# Mutating an antibody Fv against a Streptomyces SsgA family regulator

The target was an SsgA family sporulation/cell division regulator from Streptomyces.

Target sequence, possibly a single domain of the protein: MPITLEQATGARLLTADEQELAVPATLRYTSADPQSVHFVFPPWISLDGEEVTWRFARVLLEQGMQTPAVLGNVHVRPYGPSRTVVELRAEEGVAAVTFATSVLRRFLVSSLRVGD

Starting Fv, numbered sequentially along each chain: VH: EVQLVESGGGLIQPGGSLRLSCVVSGFTVSDNNMSWIRQAPGKGLEWVSVIYPKGKTRYADSVKGRFTISRDSSQNTLYLQMNSLRAEDTAVYYCARFYSYFDAWGQGTLVTVSS VL: DIQMTQSPSPLSASVGDRVTITCQASQDIHEILNWYQQKPGKAPKLLIHDATTLQAGVPSRFSGSGSGTDFTFTISSLQPEDIATYYCQQYFTLPFTFGGGTKVEIK

Computed backbone of the complex, before any changes:
């Protein structure tokens, strides 16, 4: 049976008009997909009313928390002294969400206990 | 400039049906997360239902299967079809827009379910 | 479902008083909380979003603070037009839920 870690947290959605909106997010890691992390956002962010899931490399998150890192269309970098921004870049635009770096670190440490 | 106007409330017997309307101006109903919220007389606020821009709907457990949220983009109007009404559905019904918060509300329409 | 508990309810205060209303969530909702004002016979009106951010046009005597499970709404100097019921609301998960309300009266 796969083991799944989920950690609910608050995040900040960066809007085009230089505002930030507090949004809930779920950080998810599963032993069935050990190389990736999944960030899940509420349905009211999307037009289709479905939860929005960003799936990207776990190592990208680890590296991006310390220094800017890119893999494919996902960019991760420090955002001030205590936060990390994750950006998803597509043809139609860029979506960016920031998290407390301490929350991301705790999540990644916990995922090591699940990863086997 | 933003205005939401509910109508269609009234007195109905248990088991009856009503359809509420919410006519919107100042923004496009089908581009926004639209909700119904109700308030029983002398009580607090209860979220009832949402329709998302692409048409997906969600409902509070207390109304699921009895109420249907919908809209008509050509008339810029939100609807709530209420079937199998019960006394506990008695409330003022508000339509509202949501994105992180309910920033626009109508003035409400009263539904009374009584024998 | 996340339960939201408000206190006090009701509340009586004099014009010029500092009024404090608390809201407690049944689980950690971080900053994912809004405050609304509802005057008699009127629809609710958003005052504060994201626990602390004042909506445009809202007087500076209103403020919000807190995170996690414990939140505070404050009117620094109560005015006659502030007679209303105040509601907190979480938007952390569906169903969105409201506090039971705090009715503020002048006395």

All structures and binding outcomes reported here were predicted by computation, and none came from an assay.

## Light-chain Y91T + F92L

The binder was changed by light-chain Y91T + F92L, and what followed for predicted binding was severe impairment. In the starting CDR-L3, Y91 hydrogen-bonded to the backbone of target A22 and lay against target W44, while F92 covered target A8 and P24. The variant could not be placed reliably on the target. Shrinking both aromatic side chains probably removed too much contact surface, although their separate contributions were unknown. The starting design remained the baseline.

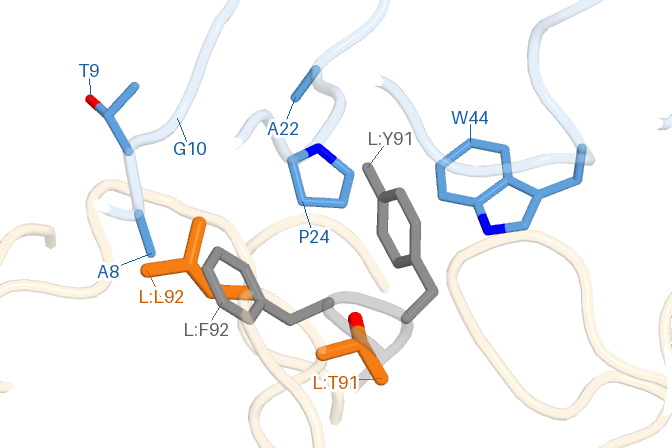
Light-chain Y91T + F92L, with old side chains in gray, new ones in orange, and target A8, T9, G10, A22, P24 and W44 in blue. Each close-up shows one of several predicted models, with close polar atoms joined by dashes; the text goes by what most predictions agree on, which may be fewer bonds.

## Light-chain I32V

Predicted binding under light-chain I32V was impaired. I32, in CDR-L1, spanned A22, V23 and P24 on a target strand, whereas valine, a carbon shorter, reached only P24. Light-chain D50 also lost its hydrogen bond to the target A22 backbone, though heavy-chain S100 gained one. Reduced coverage of the strand was a plausible cause, and the mutation was dropped.

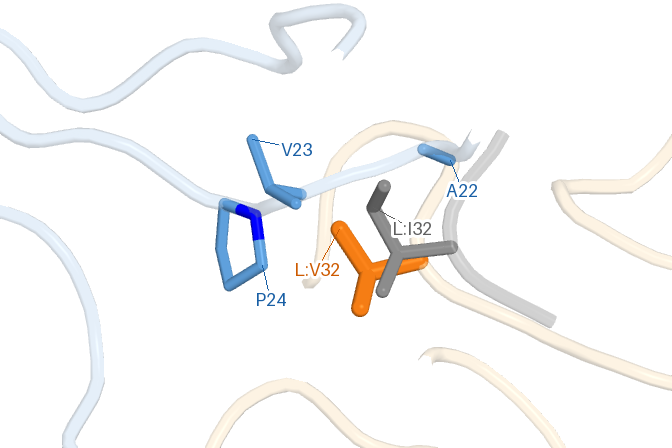
Light-chain I32V beside target A22, V23 and P24.

## Heavy-chain N33G

Under heavy-chain N33G, modelled binding was far worse. N33, in CDR-H1, had touched W44 in the target helix and hydrogen-bonded to its backbone. No dependable model of the new complex emerged. Glycine has no side chain and makes a backbone more flexible, and either property could have undermined this contact. The baseline kept N33.

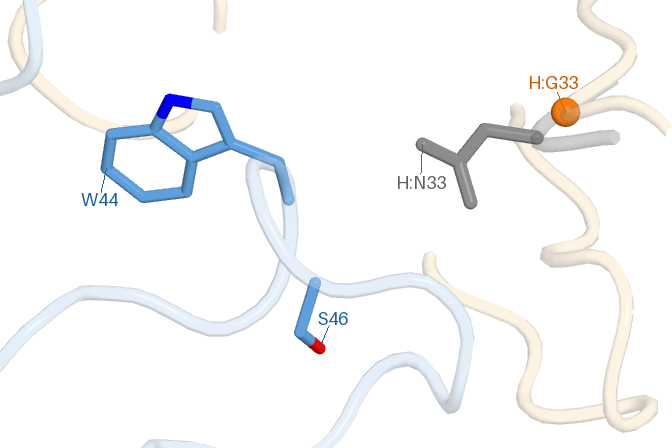
Heavy-chain N33G with target W44 and S46.

## Heavy-chain K56Q

The effect of heavy-chain K56Q on predicted binding was detrimental. K56, in CDR-H2, rested against target loop residues G49 and E50 and formed a salt bridge with E50. The neutral glutamine touched target D48 instead. A new hydrogen bond from heavy-chain R58 to the target G49 backbone apparently did not make up for the missing charge pair, and K56 stayed.

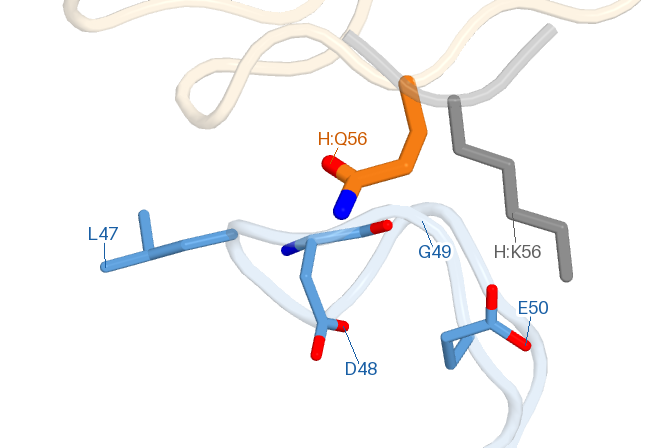
Heavy-chain K56Q near target L47, D48, G49 and E50.

## Heavy-chain Y52L

Computed binding by the heavy-chain Y52L variant trailed that of the baseline. This CDR-H2 tyrosine contacted target P43, W44 and G49, and leucine kept only P43 and W44. Its neighbors shifted too: heavy-chain P53 and K54 both left target L47, breaking the backbone hydrogen bond between K54 and L47. The tyrosine may have held the two loops in register, and it was retained.

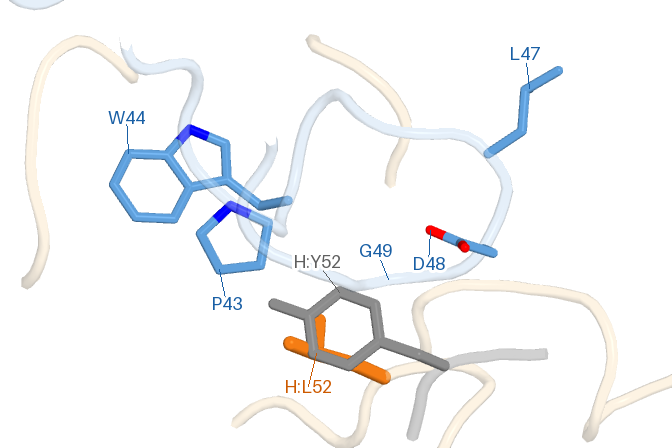
Heavy-chain Y52L among target P43, W44, L47, D48 and G49.

## Heavy-chain K54I

The binder was changed by heavy-chain K54I, and a large loss of predicted binding followed. Besides its backbone bond, K54 in CDR-H2 had contacted target L47 and D48. The variant gave no trustworthy bound structure to inspect. A β-branched, hydrophobic residue might have distorted the turn, or suited the acidic target loop less well than lysine. The baseline was unchanged.

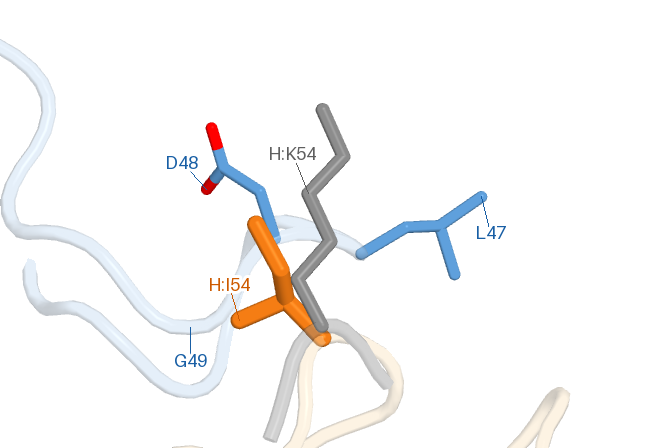
Heavy-chain K54I beside target L47, D48 and G49.

## Heavy-chain S100F

Modelled binding under heavy-chain S100F was improved. The small CDR-H3 serine had touched only target W44. Phenylalanine extended to target L13, L21, A22, V23 and I45, a hydrophobic patch where the strands met the helix. Burying this patch probably outweighed the contacts lost nearby, including that of heavy-chain Y99 with target L21. S100F entered the baseline.

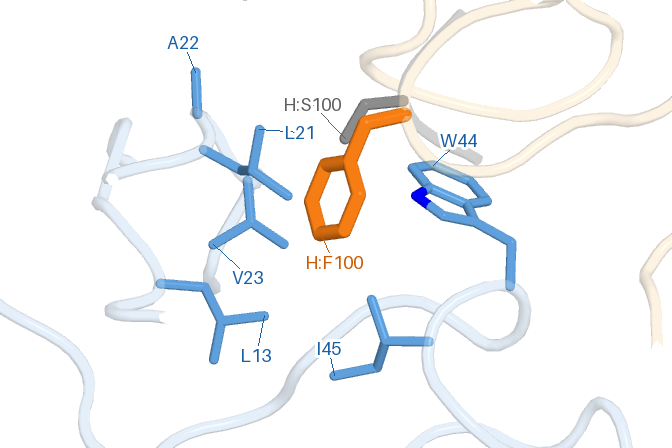
Heavy-chain S100F with target L13, L21, A22, V23, W44 and I45.

## Heavy-chain F100Y

Under heavy-chain F100Y, predicted binding was worse. Tyrosine occupied much the same patch but no longer touched target A22, and a salt bridge between light-chain E31 and target R12 disappeared. The added hydroxyl found no hydrogen-bond partner on the target and may have been awkward to accommodate in this version of the interface. F100 was kept.

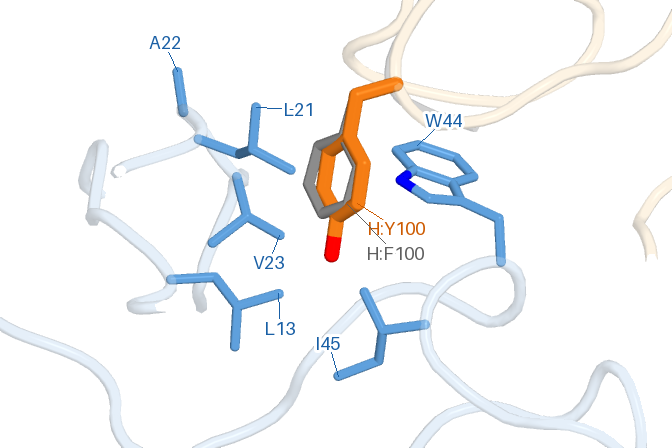
Heavy-chain F100Y among target L13, L21, A22, V23, W44 and I45.

## Heavy-chain Y52F + P53M

The effect of heavy-chain Y52F + P53M on computed binding was unfavorable. Both CDR-H2 positions kept their partners, F52 on target W44 and G49 and M53 on target L47, and F52 added target P43. However, heavy-chain N33 lost its hydrogen bond to the target W44 backbone. The local contacts did not explain the decline, which could have reflected loss of the hydroxyl or of proline's rigidity. Neither mutation was carried forward.

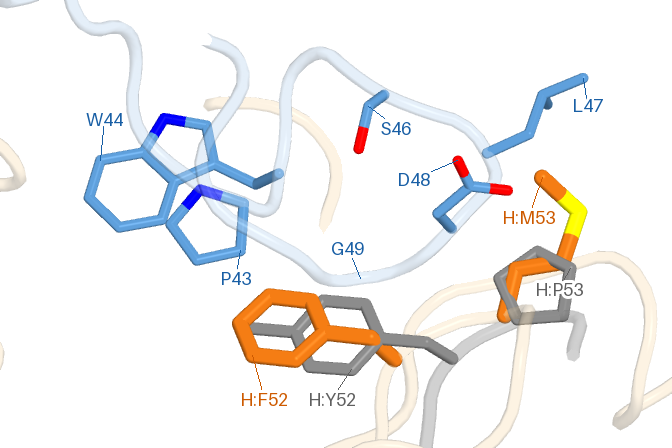
Heavy-chain Y52F + P53M near target P43, W44, L47 and G49.

## Heavy-chain R58W + F100Y

Predicted binding by the heavy-chain R58W + F100Y variant fell far behind that of the baseline. R58, in CDR-H2, had only grazed target G49, while tryptophan leaned on both P43 and G49. Heavy-chain Y100 lost target A22 but hydrogen-bonded to the target I45 backbone.

Despite other new polar contacts, heavy-chain N33 and K54 lost their bonds to the backbones of target W44 and L47, respectively. Because F100Y alone had cost less, the bulky tryptophan probably added to the damage by displacing CDR-H2. The pair was discarded.

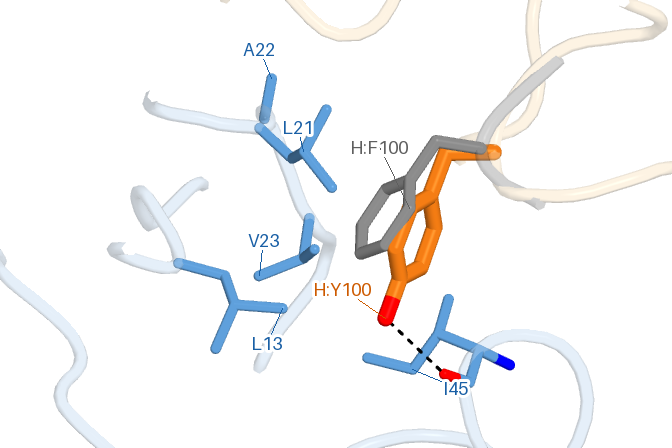
Heavy-chain F100Y from the paired design, with target L13, L21, A22, V23 and I45.

## Light-chain Y91W

The binder was changed by light-chain Y91W, and the predicted consequence was much weaker binding. Tryptophan kept target A22 and W44, added P24 and I45, and made a hydrogen bond to W44 through its own backbone. It gave up the tyrosine's hydrogen bond to the target A22 backbone, and heavy-chain F100 and light-chain E31 lost touch with A22. That polar anchor seemed to matter more than broader contact. The baseline kept Y91.

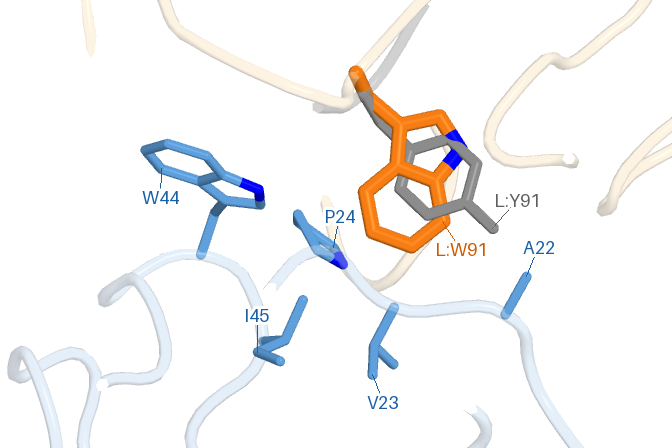
Light-chain Y91W with target A22, V23, P24, W44 and I45.

## Light-chain Y91K

Computed binding under light-chain Y91K was improved. Lysine preserved the hydrogen bond to the target A22 backbone and the contact with target W44, although packing around A22 thinned. Heavy-chain R58 also gained a hydrogen bond to the target G49 backbone. Light-chain position 91 appeared to need a donor that could reach the strand, with no requirement for a ring, and lysine carries one at the end of a slender chain. Y91K joined the baseline.

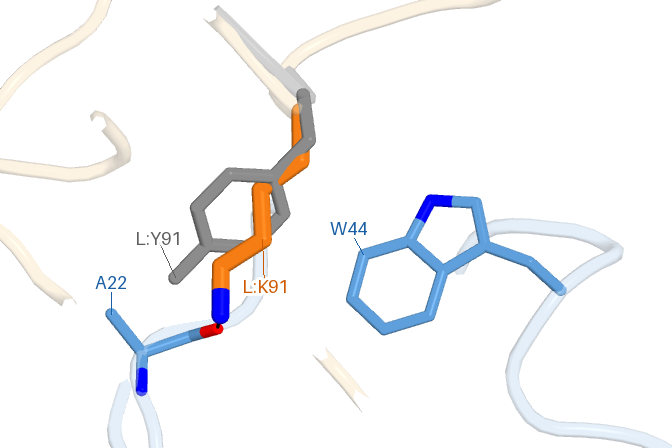
Light-chain Y91K beside target A22 and W44.

## Heavy-chain K56D

Under heavy-chain K56D, modelled binding was worse. Aspartate made no lasting contact with the target, forfeiting lysine's contact with target G49 and its salt bridge to target E50. A short, negative side chain was a poor chemical match for this acidic loop. Together with K56Q, the result suggested a preference for positive charge here, and K56 remained.

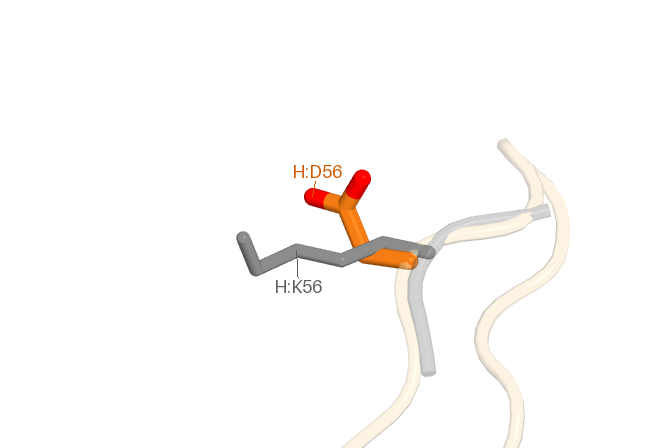
Heavy-chain K56D, with the old binder laid onto the new pose and no target residue near enough to draw.

## Light-chain I32N

The effect of light-chain I32N on predicted binding was favorable. In this baseline I32 touched target V23 and P24, and asparagine touched A22 and P24. Nearby, light-chain H30 gained a hydrogen bond to the target G10 backbone, while light-chain D50 and K91 gained contacts with target L21 and A22, respectively. Asparagine reaches farther than valine and carries an amide suited to exposed backbone, which may have seated the light chain better along the strand. I32N was adopted.

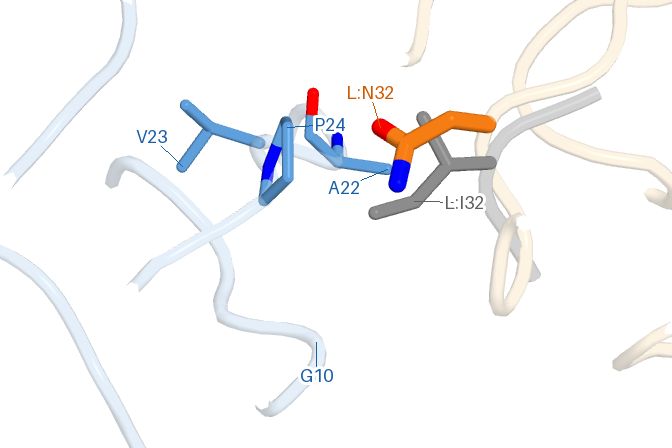
Light-chain I32N near target G10, A22, V23 and P24.

## Heavy-chain N33L + light-chain H30F

Modelled binding by the heavy-chain N33L + light-chain H30F variant surpassed that of the baseline. In CDR-H1, leucine traded the hydrogen bond to the target W44 backbone for nonpolar contact with that residue. In CDR-L1, phenylalanine covered target A8, T9 and G10 as histidine had, without the hydrogen bond to G10. Heavy-chain Y52 and K56 picked up target D48, while light-chain E31 lost its salt bridge to target R12.

Hydrophobic packing may have compensated for the lost polar bonds, but neither mutation could be credited alone. The result also suggested that N33G had suffered from more than a missing hydrogen bond. Both mutations entered the baseline.

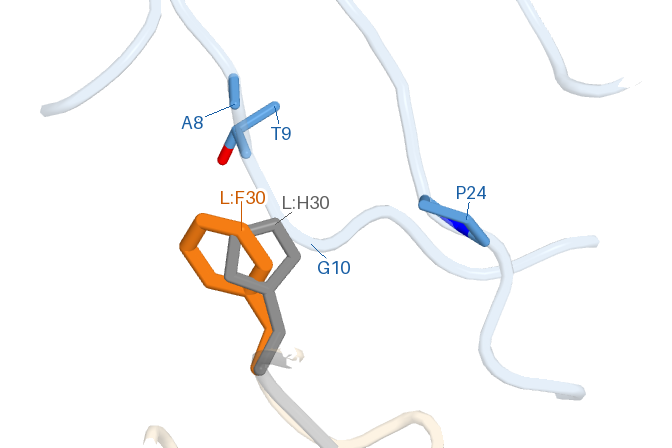
Light-chain H30F from the paired design, with target A8, T9, G10 and P24.

## Heavy-chain F100Y on the updated baseline

The binder was again changed by heavy-chain F100Y, and this time essentially no net effect on predicted binding followed. Both rings contacted target L13, L21, V23, W44 and I45. The contact with target A22 that tyrosine had previously cost was already absent, which might explain the tolerance. With no clear gain, the baseline kept F100.

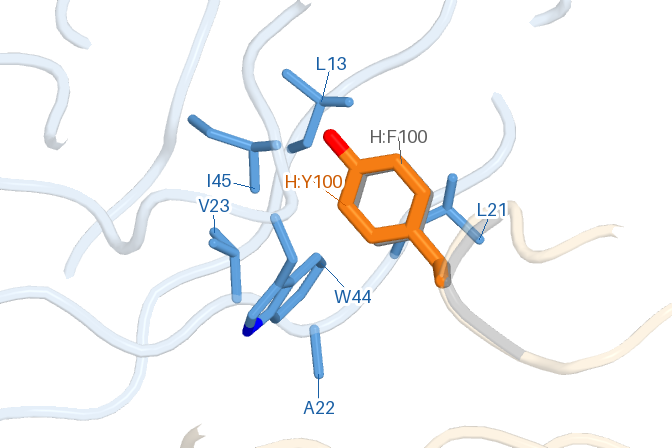
Heavy-chain F100Y with target L13, L21, A22, V23, W44 and I45.

## The resulting design

The best design carried heavy-chain N33L + S100F and light-chain H30F + I32N + Y91K. Its predicted binding was far better than that of the starting Fv, and its interface was modelled with confidence.

Final sequence: VH: EVQLVESGGGLIQPGGSLRLSCVVSGFTVSDNLMSWIRQAPGKGLEWVSVIYPKGKTRYADSVKGRFTISRDSSQNTLYLQMNSLRAEDTAVYYCARFYFYFDAWGQGTLVTVSS VL: DIQMTQSPSPLSASVGDRVTITCQASQDIFENLNWYQQKPGKAPKLLIHDATTLQAGVPSRFSGSGSGTDFTFTISSLQPEDIATYYCQQKFTLPFTFGGGTKVEIK

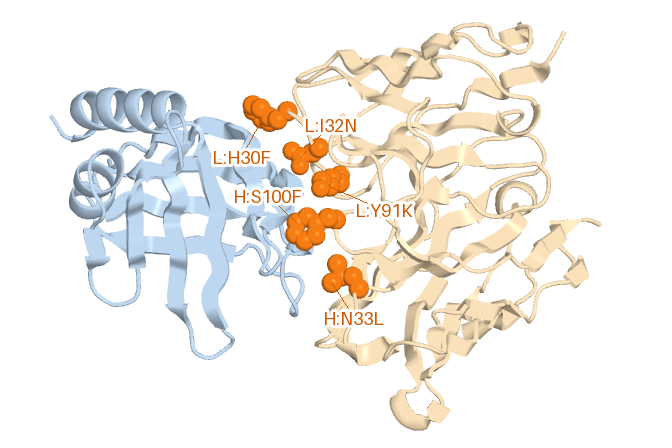
The whole final complex, with the target in pale blue, the binder in pale orange and side chains that differ from the start as orange spheres.

## What the predictions favored for this target

At the hydrophobic patch formed by target L13, L21, V23, W44 and I45, the predictions favored an aromatic ring at heavy-chain position 100. Phenylalanine was preferred, with tyrosine at best its equal. Target W44 was further surrounded by heavy-chain L33, Y52 and F98 and light-chain K91 and F96.

Along the target strand from A22 to P24, the models favored polar side chains able to reach the backbone. Light-chain K91 and D50 bonded to target A22, and light-chain N32 bonded to target V23 in the final model. Light-chain F92 covered target P24, and light-chain F30, tested only alongside heavy-chain L33, covered target A8 to G10.

At the acidic target loop from L47 to E50, the original heavy-chain CDR-H2 fared best: Y52 for packing, P53 and K54 against target L47, and positive K56 paired with target E50.

The predictions argued against glycine at heavy-chain 33, leucine at 52, isoleucine at 54, and glutamine or aspartate at 56, and against valine at light-chain 32 and tryptophan at light-chain 91. Light-chain Y91T + F92L, heavy-chain Y52F + P53M and heavy-chain R58W + F100Y were disfavored as pairs. Added bulk helped predicted binding where it filled the hydrophobic patch, but was best avoided where it disrupted bonds to the backbone of target A22 or L47.